# Nanobody substitutions against an archaeal multi-ubiquitin domain protein

The target is a multi-ubiquitin domain-containing protein from Nitrososphaeria, possibly a single domain of it.

Target sequence: MELTKVERENKVYVNDKAIVLDKNAITASELLELAGFSSLAYNIYLVLDRKRKKSKLLGENKKIKVETGMRFDATLKQT

Starting nanobody, numbered sequentially along the chain: QVQLVESGGGLVQAGGSLRLSCAASGSTEGINFAGWYRQAPGKQRELVATIDSLGVLAYADSVKGRFTISRDNAKNTVYLQMNSLKPEDTAVYYCRHIYRVDGRPRLYWGQGTQVTVSS

Computed backbone of the complex, before any changes:
């Protein structure tokens, strides 16, 4: 039996690029990689408030409960 | 469907070199993300080297300066050149490719190739 698109799929954004996920929990490093960014080279932030430029750095093993409409910023790590 | 086949593993003395290959069959327009992972007995699988959708190369600290990831788009193949091998590099090495189709990630893993580095 197939699940409904709403419960099975969550559309999120990483650097304004849409990513359709078929699960509702994912680590920050896995999300980076699914979006095409290396967790070895990039940090990922959860955007909390775009107008106030408020975001939260996610640890690479942090489990995220994903919901449609969530936005993330991937930025290169400083060496 | 994409299938990944790793090759190039084997037994090598410490200080030696190996070149791993990950050939993708049934491929589409190119790799969005490719990575090499390794898993030693009793340990968690760890990310070793990546080439991302922008062509950025990255390496785990334990392999920097010794390993080089590269790709040949004409052959749909990703390589891991491993130099100055140490016994600590002994593991099963896995390649992983990620493509996106209509915003959906498609994940593919190889079956793994054993690398054994003797003292």
């Amino acid at each position: 039996m197939e699940l409904t698109k709403v419960e099975r799929e969550n559309k999120v954004y990483v650097n304004d690029k849409a990513i359709v996920l078929d699960k509702n929990a994912i680590t920050a490093s896995e999300l980076l990689e699914l979006a095409g960014f290396s967790s070895l080279a990039y940090n990922i932030y959860l955007v909390l408030d775009r107008k106030r430029k408020k975001s939260k750095l996610l640890g690479e093993n942090k489990k995220i409960k994903v919901e449609t409409g969530m936005r993330f910023d991937a930025t290169l790590k400083q060496t | 469907q994409v299938q990944l086949v790793e090759s190039g593993g084997g037994l090598v003395q410490a200080g030696g070199s190996l070149r791993l290959s990950c050939a993708a069959s049934g491929s589409t327009e190119g790799i969005n993300f490719a990575g090499w992972y390794r898993q030693a007995p009793g340990k968690q699988r760890e990310l070793v080297a990546t080439i991302d959708s922008l062509g950025v190369l990255a390496y785990a600290d334990s392999v920097k300066g010794r390993f080089t990831i590269s790709r040949d788009n004409a052959k749909n193949t990703v390589y891991l050149q491993m130099n100055s091998l140490k016994p600590e590099d002994t593991a099963v090495y896995y390649c992983r490719h990620i493509y996106r189709v209509d915003g959906r990630p498609r994940l593919y893993w190889g079956q793994g190739t054993q690398v054994t580095v003797s003292s």

All structures and outcomes here are computed predictions; none is a laboratory measurement.

## The CDR2 and CDR3 contacts

Round 1. If S53H+A58F+G103F were built, would it be expected to outbind the starting design?

Prediction: Probably not; it would fall short. In the starting binder, CDR2's Ala58 rests against target Leu40 and Ala41, CDR3's Gly103 makes a backbone hydrogen bond with target Val20, and Ser53 has no steady partner. The variant cannot be placed reliably. Added bulk may crowd the interface, but no single substitution can be blamed.

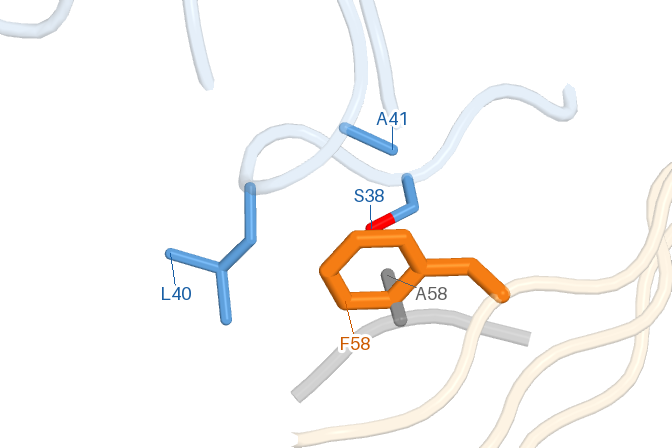
A58F beside target Ser38, Leu40 and Ala41, with the old side chain gray, the new one orange and target residues blue. The close-ups each come from a single predicted structure, whose polar contacts are dashed; the text goes by what most predictions agree on, which may be fewer bonds.

Round 2. Is T50V+R104D+P105L a gain, a loss or neutral for predicted binding?

Prediction: A large loss, with no dependable pose. Binder Thr50 hydrogen-bonds to target Ser38, Arg104 forms a salt bridge with target Glu9, and Pro105 lies against target Ile19 and Leu34. Valine lacks the hydroxyl and aspartate reverses the charge, so either could contribute, as could the larger leucine.

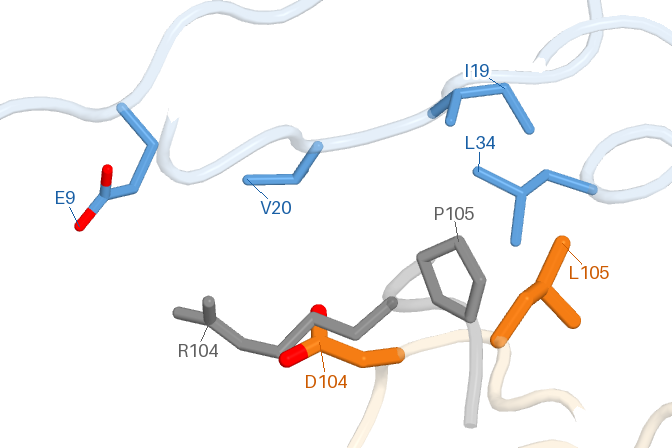
P105L and R104D near target Glu9, Ile19, Val20 and Leu34.

## Around the end of the target helix

Round 3. Would the modelled binder bind better or worse after N32F?

Prediction: Better. The binder's Asn32, in CDR1, only grazes target Gly36, whereas phenylalanine covers Ala35 and Gly36 at the end of the helix. These small residues probably leave room for a flat ring. Binder Ser53 also settles against Gly36, although binder Arg100 loses its hold on target Ile19 and the Ala35 backbone. N32F joins the running best.

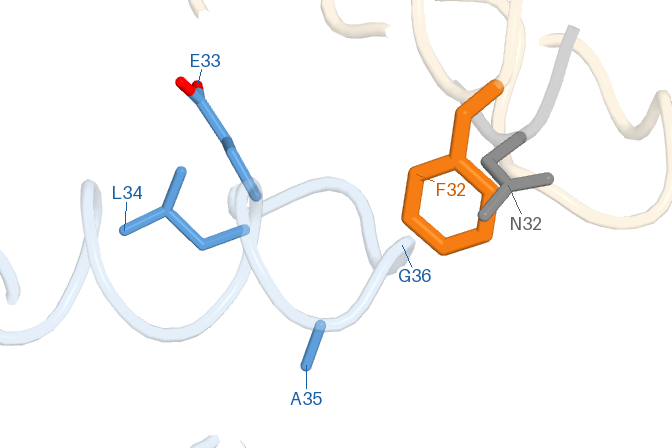
N32F beside target Glu33, Leu34, Ala35 and Gly36.

Round 4. Would F32W+A58L+R96T be expected to beat the running best?

Prediction: Probably not; it would fall far short, and its position on the target is uncertain. The binder's ring over target Ala35 and Gly36 grows, as does its side chain against target Leu40, while threonine cannot reproduce binder Arg96's salt bridge to target Glu33. Crowding and lost charge pairing are both plausible causes.

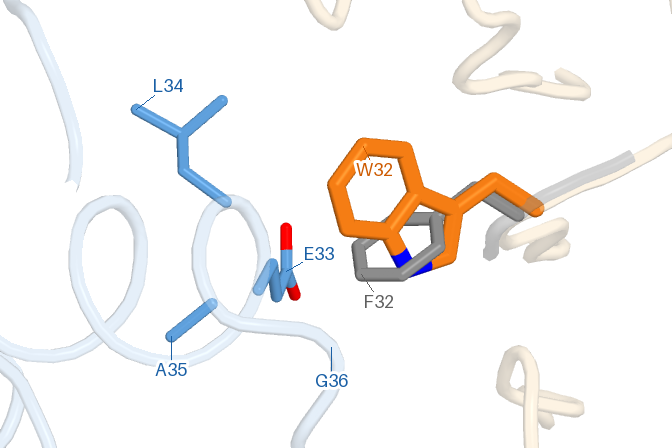
F32W laid onto the earlier design's pose, near target Glu33, Leu34, Ala35 and Gly36.

Round 5. How should P105A be labelled: gain, loss or neutral?

Prediction: Neutral. The binder's proline touches target Ile19 and Leu34, while alanine merely brushes Leu34, and binder Arg104 slips off target Val20. That packing appears dispensable here. The running best keeps proline.

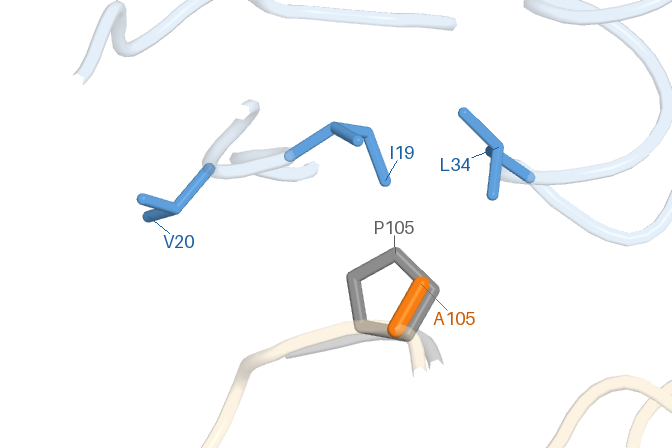
P105A near target Ile19, Val20 and Leu34.

Round 6. Does S53L make predicted binding better or worse?

Prediction: Worse. In the running best, binder Ser53 hydrogen-bonds to target Gly36 through both its backbone and its side chain. Leucine keeps the backbone bond and the packing but has no hydroxyl, which suggests that this exposed stretch of target backbone prefers a polar partner.

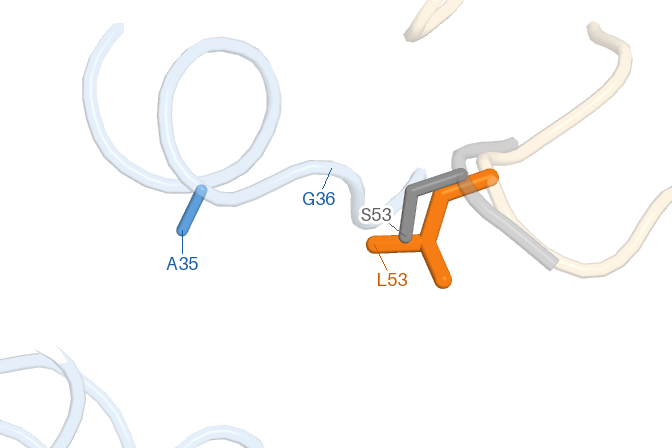
S53L beside target Ala35 and Gly36.

Round 7. If built, would F32Y+F33M+I98Y be expected to overtake the running best?

Prediction: Probably not; it would trail by a wide margin. Binder Met33 keeps phenylalanine's contacts with target Glu33, Gly36, Phe37 and Ser38, and binder Tyr98 adds a hydrogen bond to Glu33. However, binder Tyr32 misses target Ala35, and binder Ser53 loses Gly36 entirely. Disruption there may outweigh the new bond, though the substitutions cannot be separated.

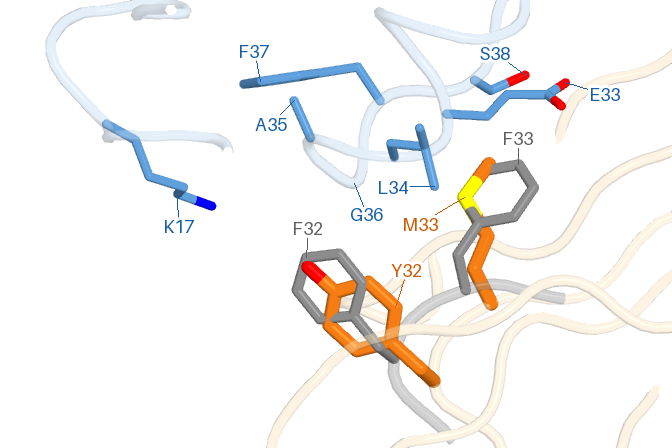
F33M and F32Y near target Glu33, Ala35, Gly36, Phe37 and Ser38.

Round 8. Is D52R a predicted gain, a loss or neutral?

Prediction: A large loss. Binder Asp52, in CDR2, sits only loosely against target Gly36, Ser38 and Tyr42, yet with arginine no reliable pose emerges. Those light contacts do not explain the size of the effect; a long, positive side chain may simply not fit there.

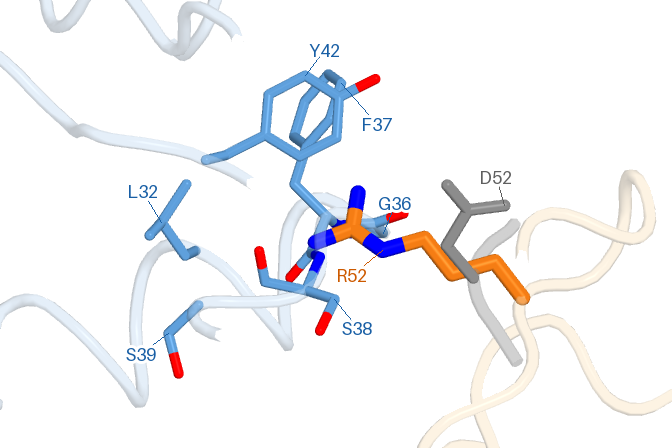
D52R laid onto the earlier design's pose, near target Gly36, Phe37, Ser38 and Tyr42.

## The CDR3 tip and the CDR1 side chains

Round 9. Would the modelled binder bind better or worse after G103L?

Prediction: Better. In the running best, Gly103 hardly reaches target Ala18. Leucine lies across Ala18 and Val20 on the target strand and restores the backbone hydrogen bond to Val20. Covering these nonpolar side chains probably steadies the CDR3 tip. G103L is carried forward alongside N32F.

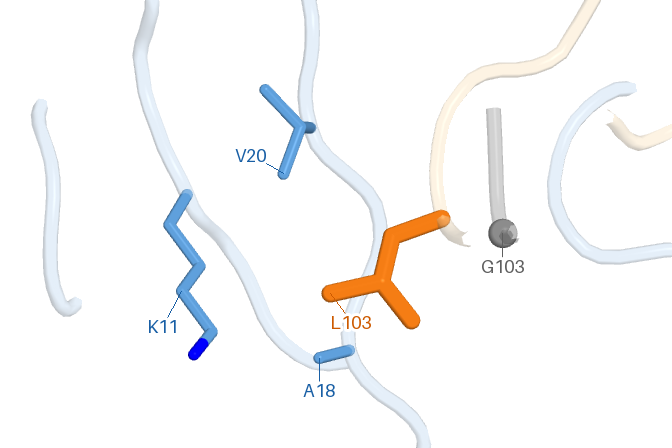
G103L beside target Lys11, Ala18 and Val20.

Round 10. Would F32N be expected to beat the new running best?

Prediction: Probably not; it would be far weaker. Returning to asparagine removes the binder's cover over target Ala35 and Gly36, and binder Ser53 loses its hydrogen bonds and packing at Gly36 too. The ring seems to support CDR2 as well as making its own contacts.

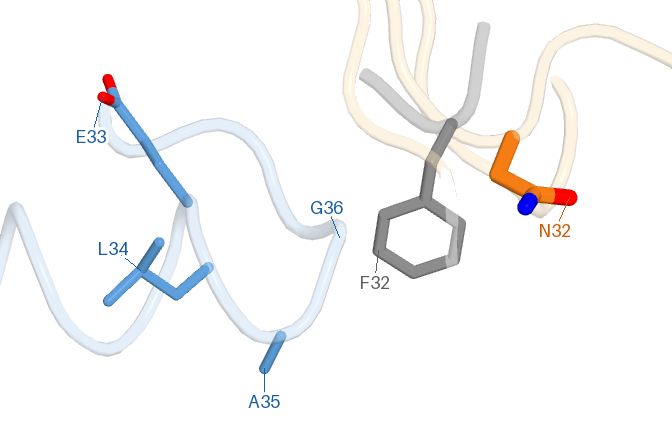
F32N near target Glu33, Leu34, Ala35 and Gly36.

Round 11. Which label suits V101I: gain, loss or neutral?

Prediction: Neutral. Neither valine nor isoleucine at this CDR3 position of the binder has a lasting contact with the target, so the extra carbon presumably has nothing to bury. Valine stays.

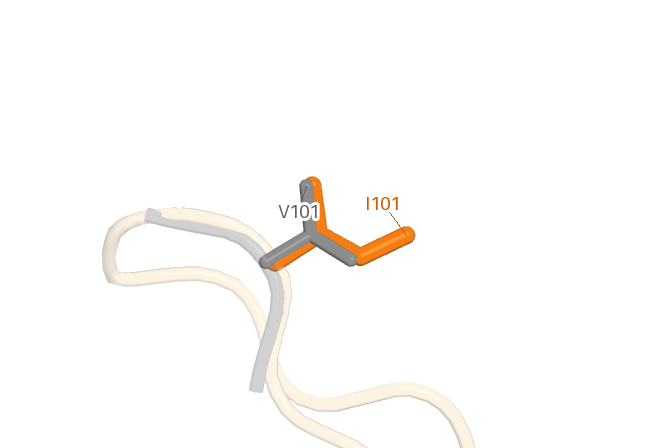
V101I, with no target residue close enough to be drawn.

Round 12. Is predicted binding better or worse with F33Y?

Prediction: Neither; it should be similar. The binder's tyrosine keeps the ring's contacts with target Glu33, Gly36, Phe37 and Ser38 and adds a hydrogen bond to Glu33. That bond may only repay the cost of taking both polar groups away from water. The running best is unchanged.

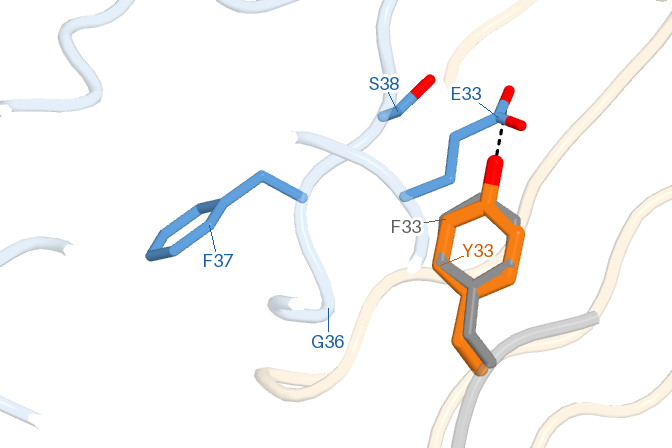
F33Y beside target Glu33, Gly36, Phe37 and Ser38.

Round 13. Would an L103I variant be expected to outbind the running best?

Prediction: Probably not; they would be even. The binder's isoleucine covers target Ala18 and Val20 as leucine does and retains the backbone bond to Val20. The site seems indifferent to where the side chain branches, and leucine remains.

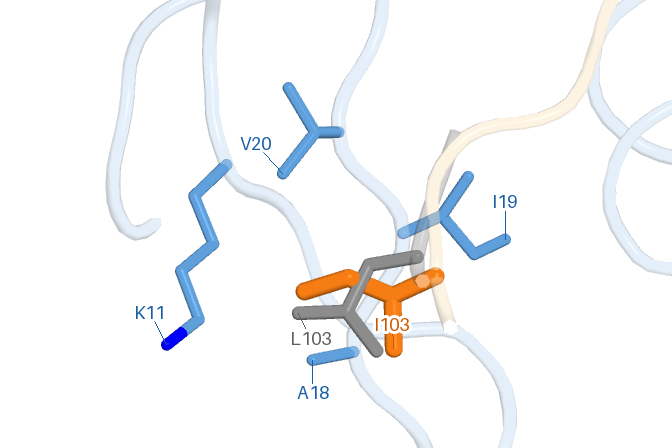
L103I near target Lys11, Ala18, Ile19 and Val20.

Round 14. Does F32S count as a predicted gain, a loss or neutral?

Prediction: A loss. The binder's serine only skims target Gly36 and leaves Ala35 uncovered. Binder Ser53 again lets go of Gly36, and a new contact between binder Ala58 and target Ala41 does not appear to compensate. Like asparagine, serine is probably too small and polar to replace the ring.

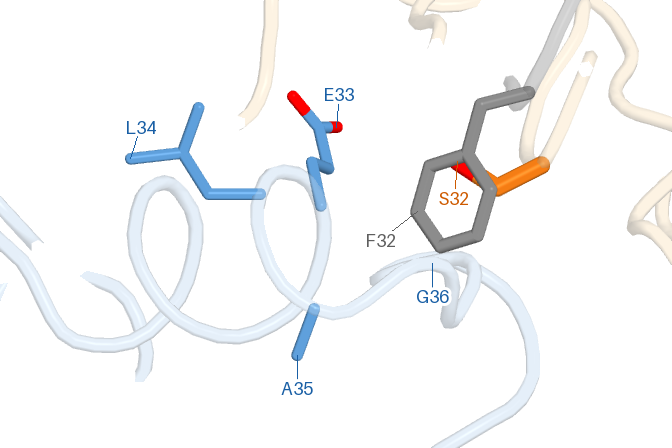
F32S near target Glu33, Leu34, Ala35 and Gly36.

Round 15. Would the modelled binder do better or worse after V101T?

Prediction: Neither; it should be much the same. Threonine, like valine, stays clear of the target. Neighbouring binder Arg100 gains a hydrogen bond to the backbone of target Leu34 without evident benefit, and the substitution is not kept.

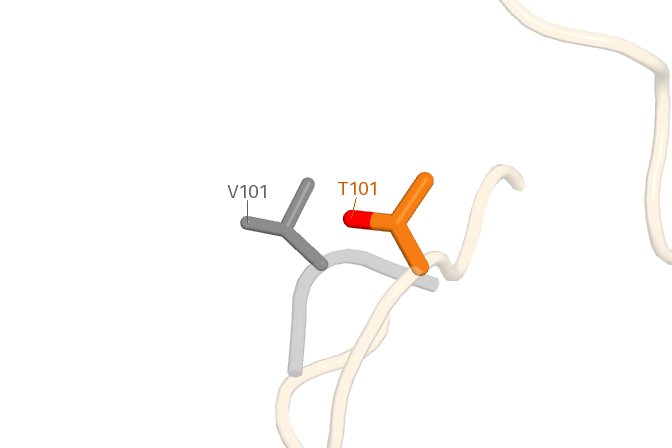
V101T, with no target residue near enough to be shown.

## The target's loop, helix face and strand

Round 16. If T50I were built, would it be expected to beat the running best?

Prediction: Probably not; it would fall far short. The binder's isoleucine still touches target Ser38 but cannot hydrogen-bond to it as threonine does. Binder Phe33 also loses Ser38, while binder Asp52 comes against target Phe37. The missing hydroxyl is a likely cause, consistent with the variant containing T50V, though added bulk may contribute.

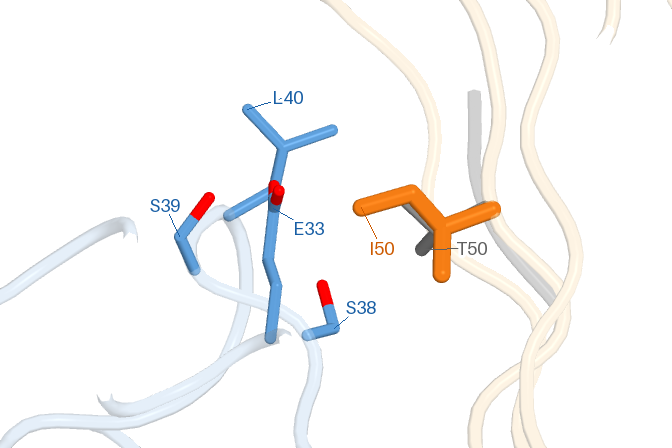
T50I beside target Glu33, Ser38, Ser39 and Leu40.

Round 17. Is F33A+P105A+L107A a gain, a loss or neutral for predicted binding?

Prediction: A gain. Binder Ala33 and Ala107 give up most of the packing their predecessors had around target Gly36 and Leu34, respectively. Binder Ala105 keeps proline's contacts with target Ile19 and Leu34 and adds a backbone hydrogen bond to Val20, plausibly using the NH that proline lacks.

The polar contacts shift as well. Binder Tyr37 and Arg96 release target Glu33, Arg96 pairs with target Glu30 instead, and binder Arg104 and Arg106 form salt bridges with target Asp22. Smaller side chains may let the binder reseat itself. P105A alone was neutral in an earlier background, so the credit belongs to the combination, which enters the running best.

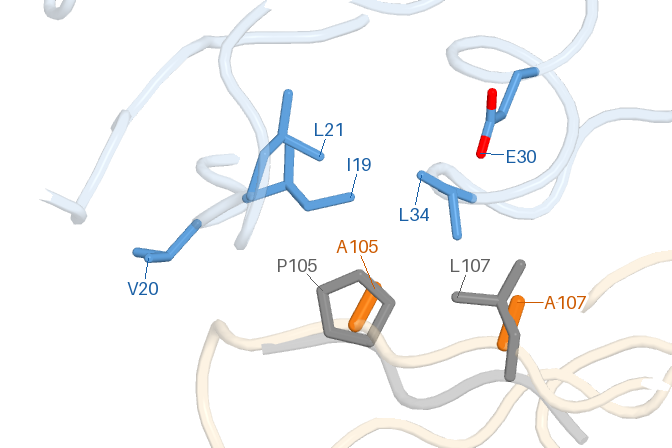
P105A and L107A near target Ile19, Val20, Glu30 and Leu34.

Round 18. Does L103M leave predicted binding better or worse?

Prediction: Neither; it should be similar. The binder's methionine preserves the contacts with target Ala18 and Val20 and also reaches Lys11. Meanwhile, binder Ile98 loses target Leu34, Ala105 loses target Ile19, and Arg106 loses target Asp22. The changes may cancel, and leucine is retained.

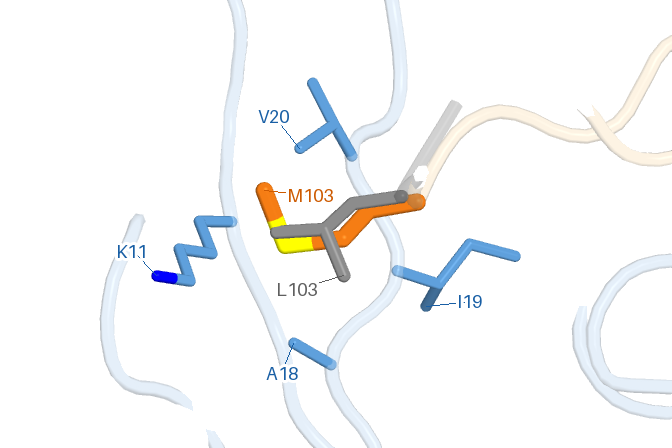
L103M near target Lys11, Ala18, Ile19 and Val20.

## The interface as a whole

The best design overall comes from round 17 and carries N32F+F33A+G103L+P105A+L107A. It has a confidently modelled interface and is predicted to bind far better than the starting nanobody.

Final sequence: QVQLVESGGGLVQAGGSLRLSCAASGSTEGIFAAGWYRQAPGKQRELVATIDSLGVLAYADSVKGRFTISRDNAKNTVYLQMNSLKPEDTAVYYCRHIYRVDLRARAYWGQGTQVTVSS

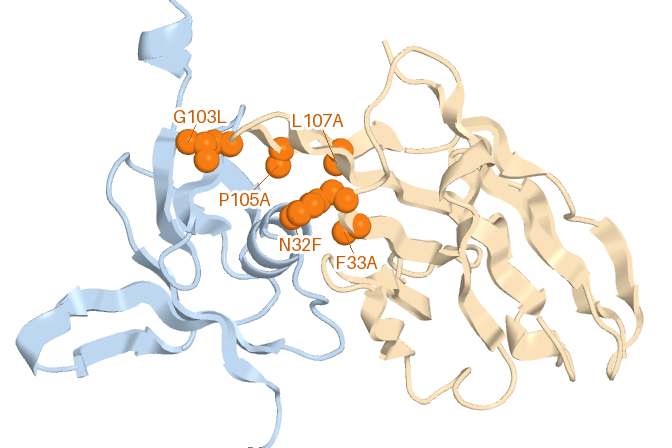
The final complex, with the target pale blue, the binder pale orange and side chains that differ from the start as orange spheres.

At the end of the target helix, the predictions favor phenylalanine at binder position 32 over Ala35 and Gly36, with binder Ser53 hydrogen-bonding to Gly36. Target Ser38 is best met by the hydroxyl of binder Thr50.

Along the target strand, they favor leucine, isoleucine or methionine at binder position 103, covering Ala18 and Val20, with backbone bonds to Val20 from binder positions 103 and 105. Alanines at binder positions 33, 105 and 107 are favored as a set, in a pose where binder arginines pair with target Glu30 and Asp22. Binder Ile98 rests on the target helix, and binder Leu47 and Ala58 on target Leu40, though none was changed alone.

The predictions disfavor small polar residues at binder position 32, nonpolar replacements for Thr50 or Ser53, and arginine at 52. Conservative changes at binder position 101, or an extra hydrogen bond to target Glu33, bring no predicted advantage.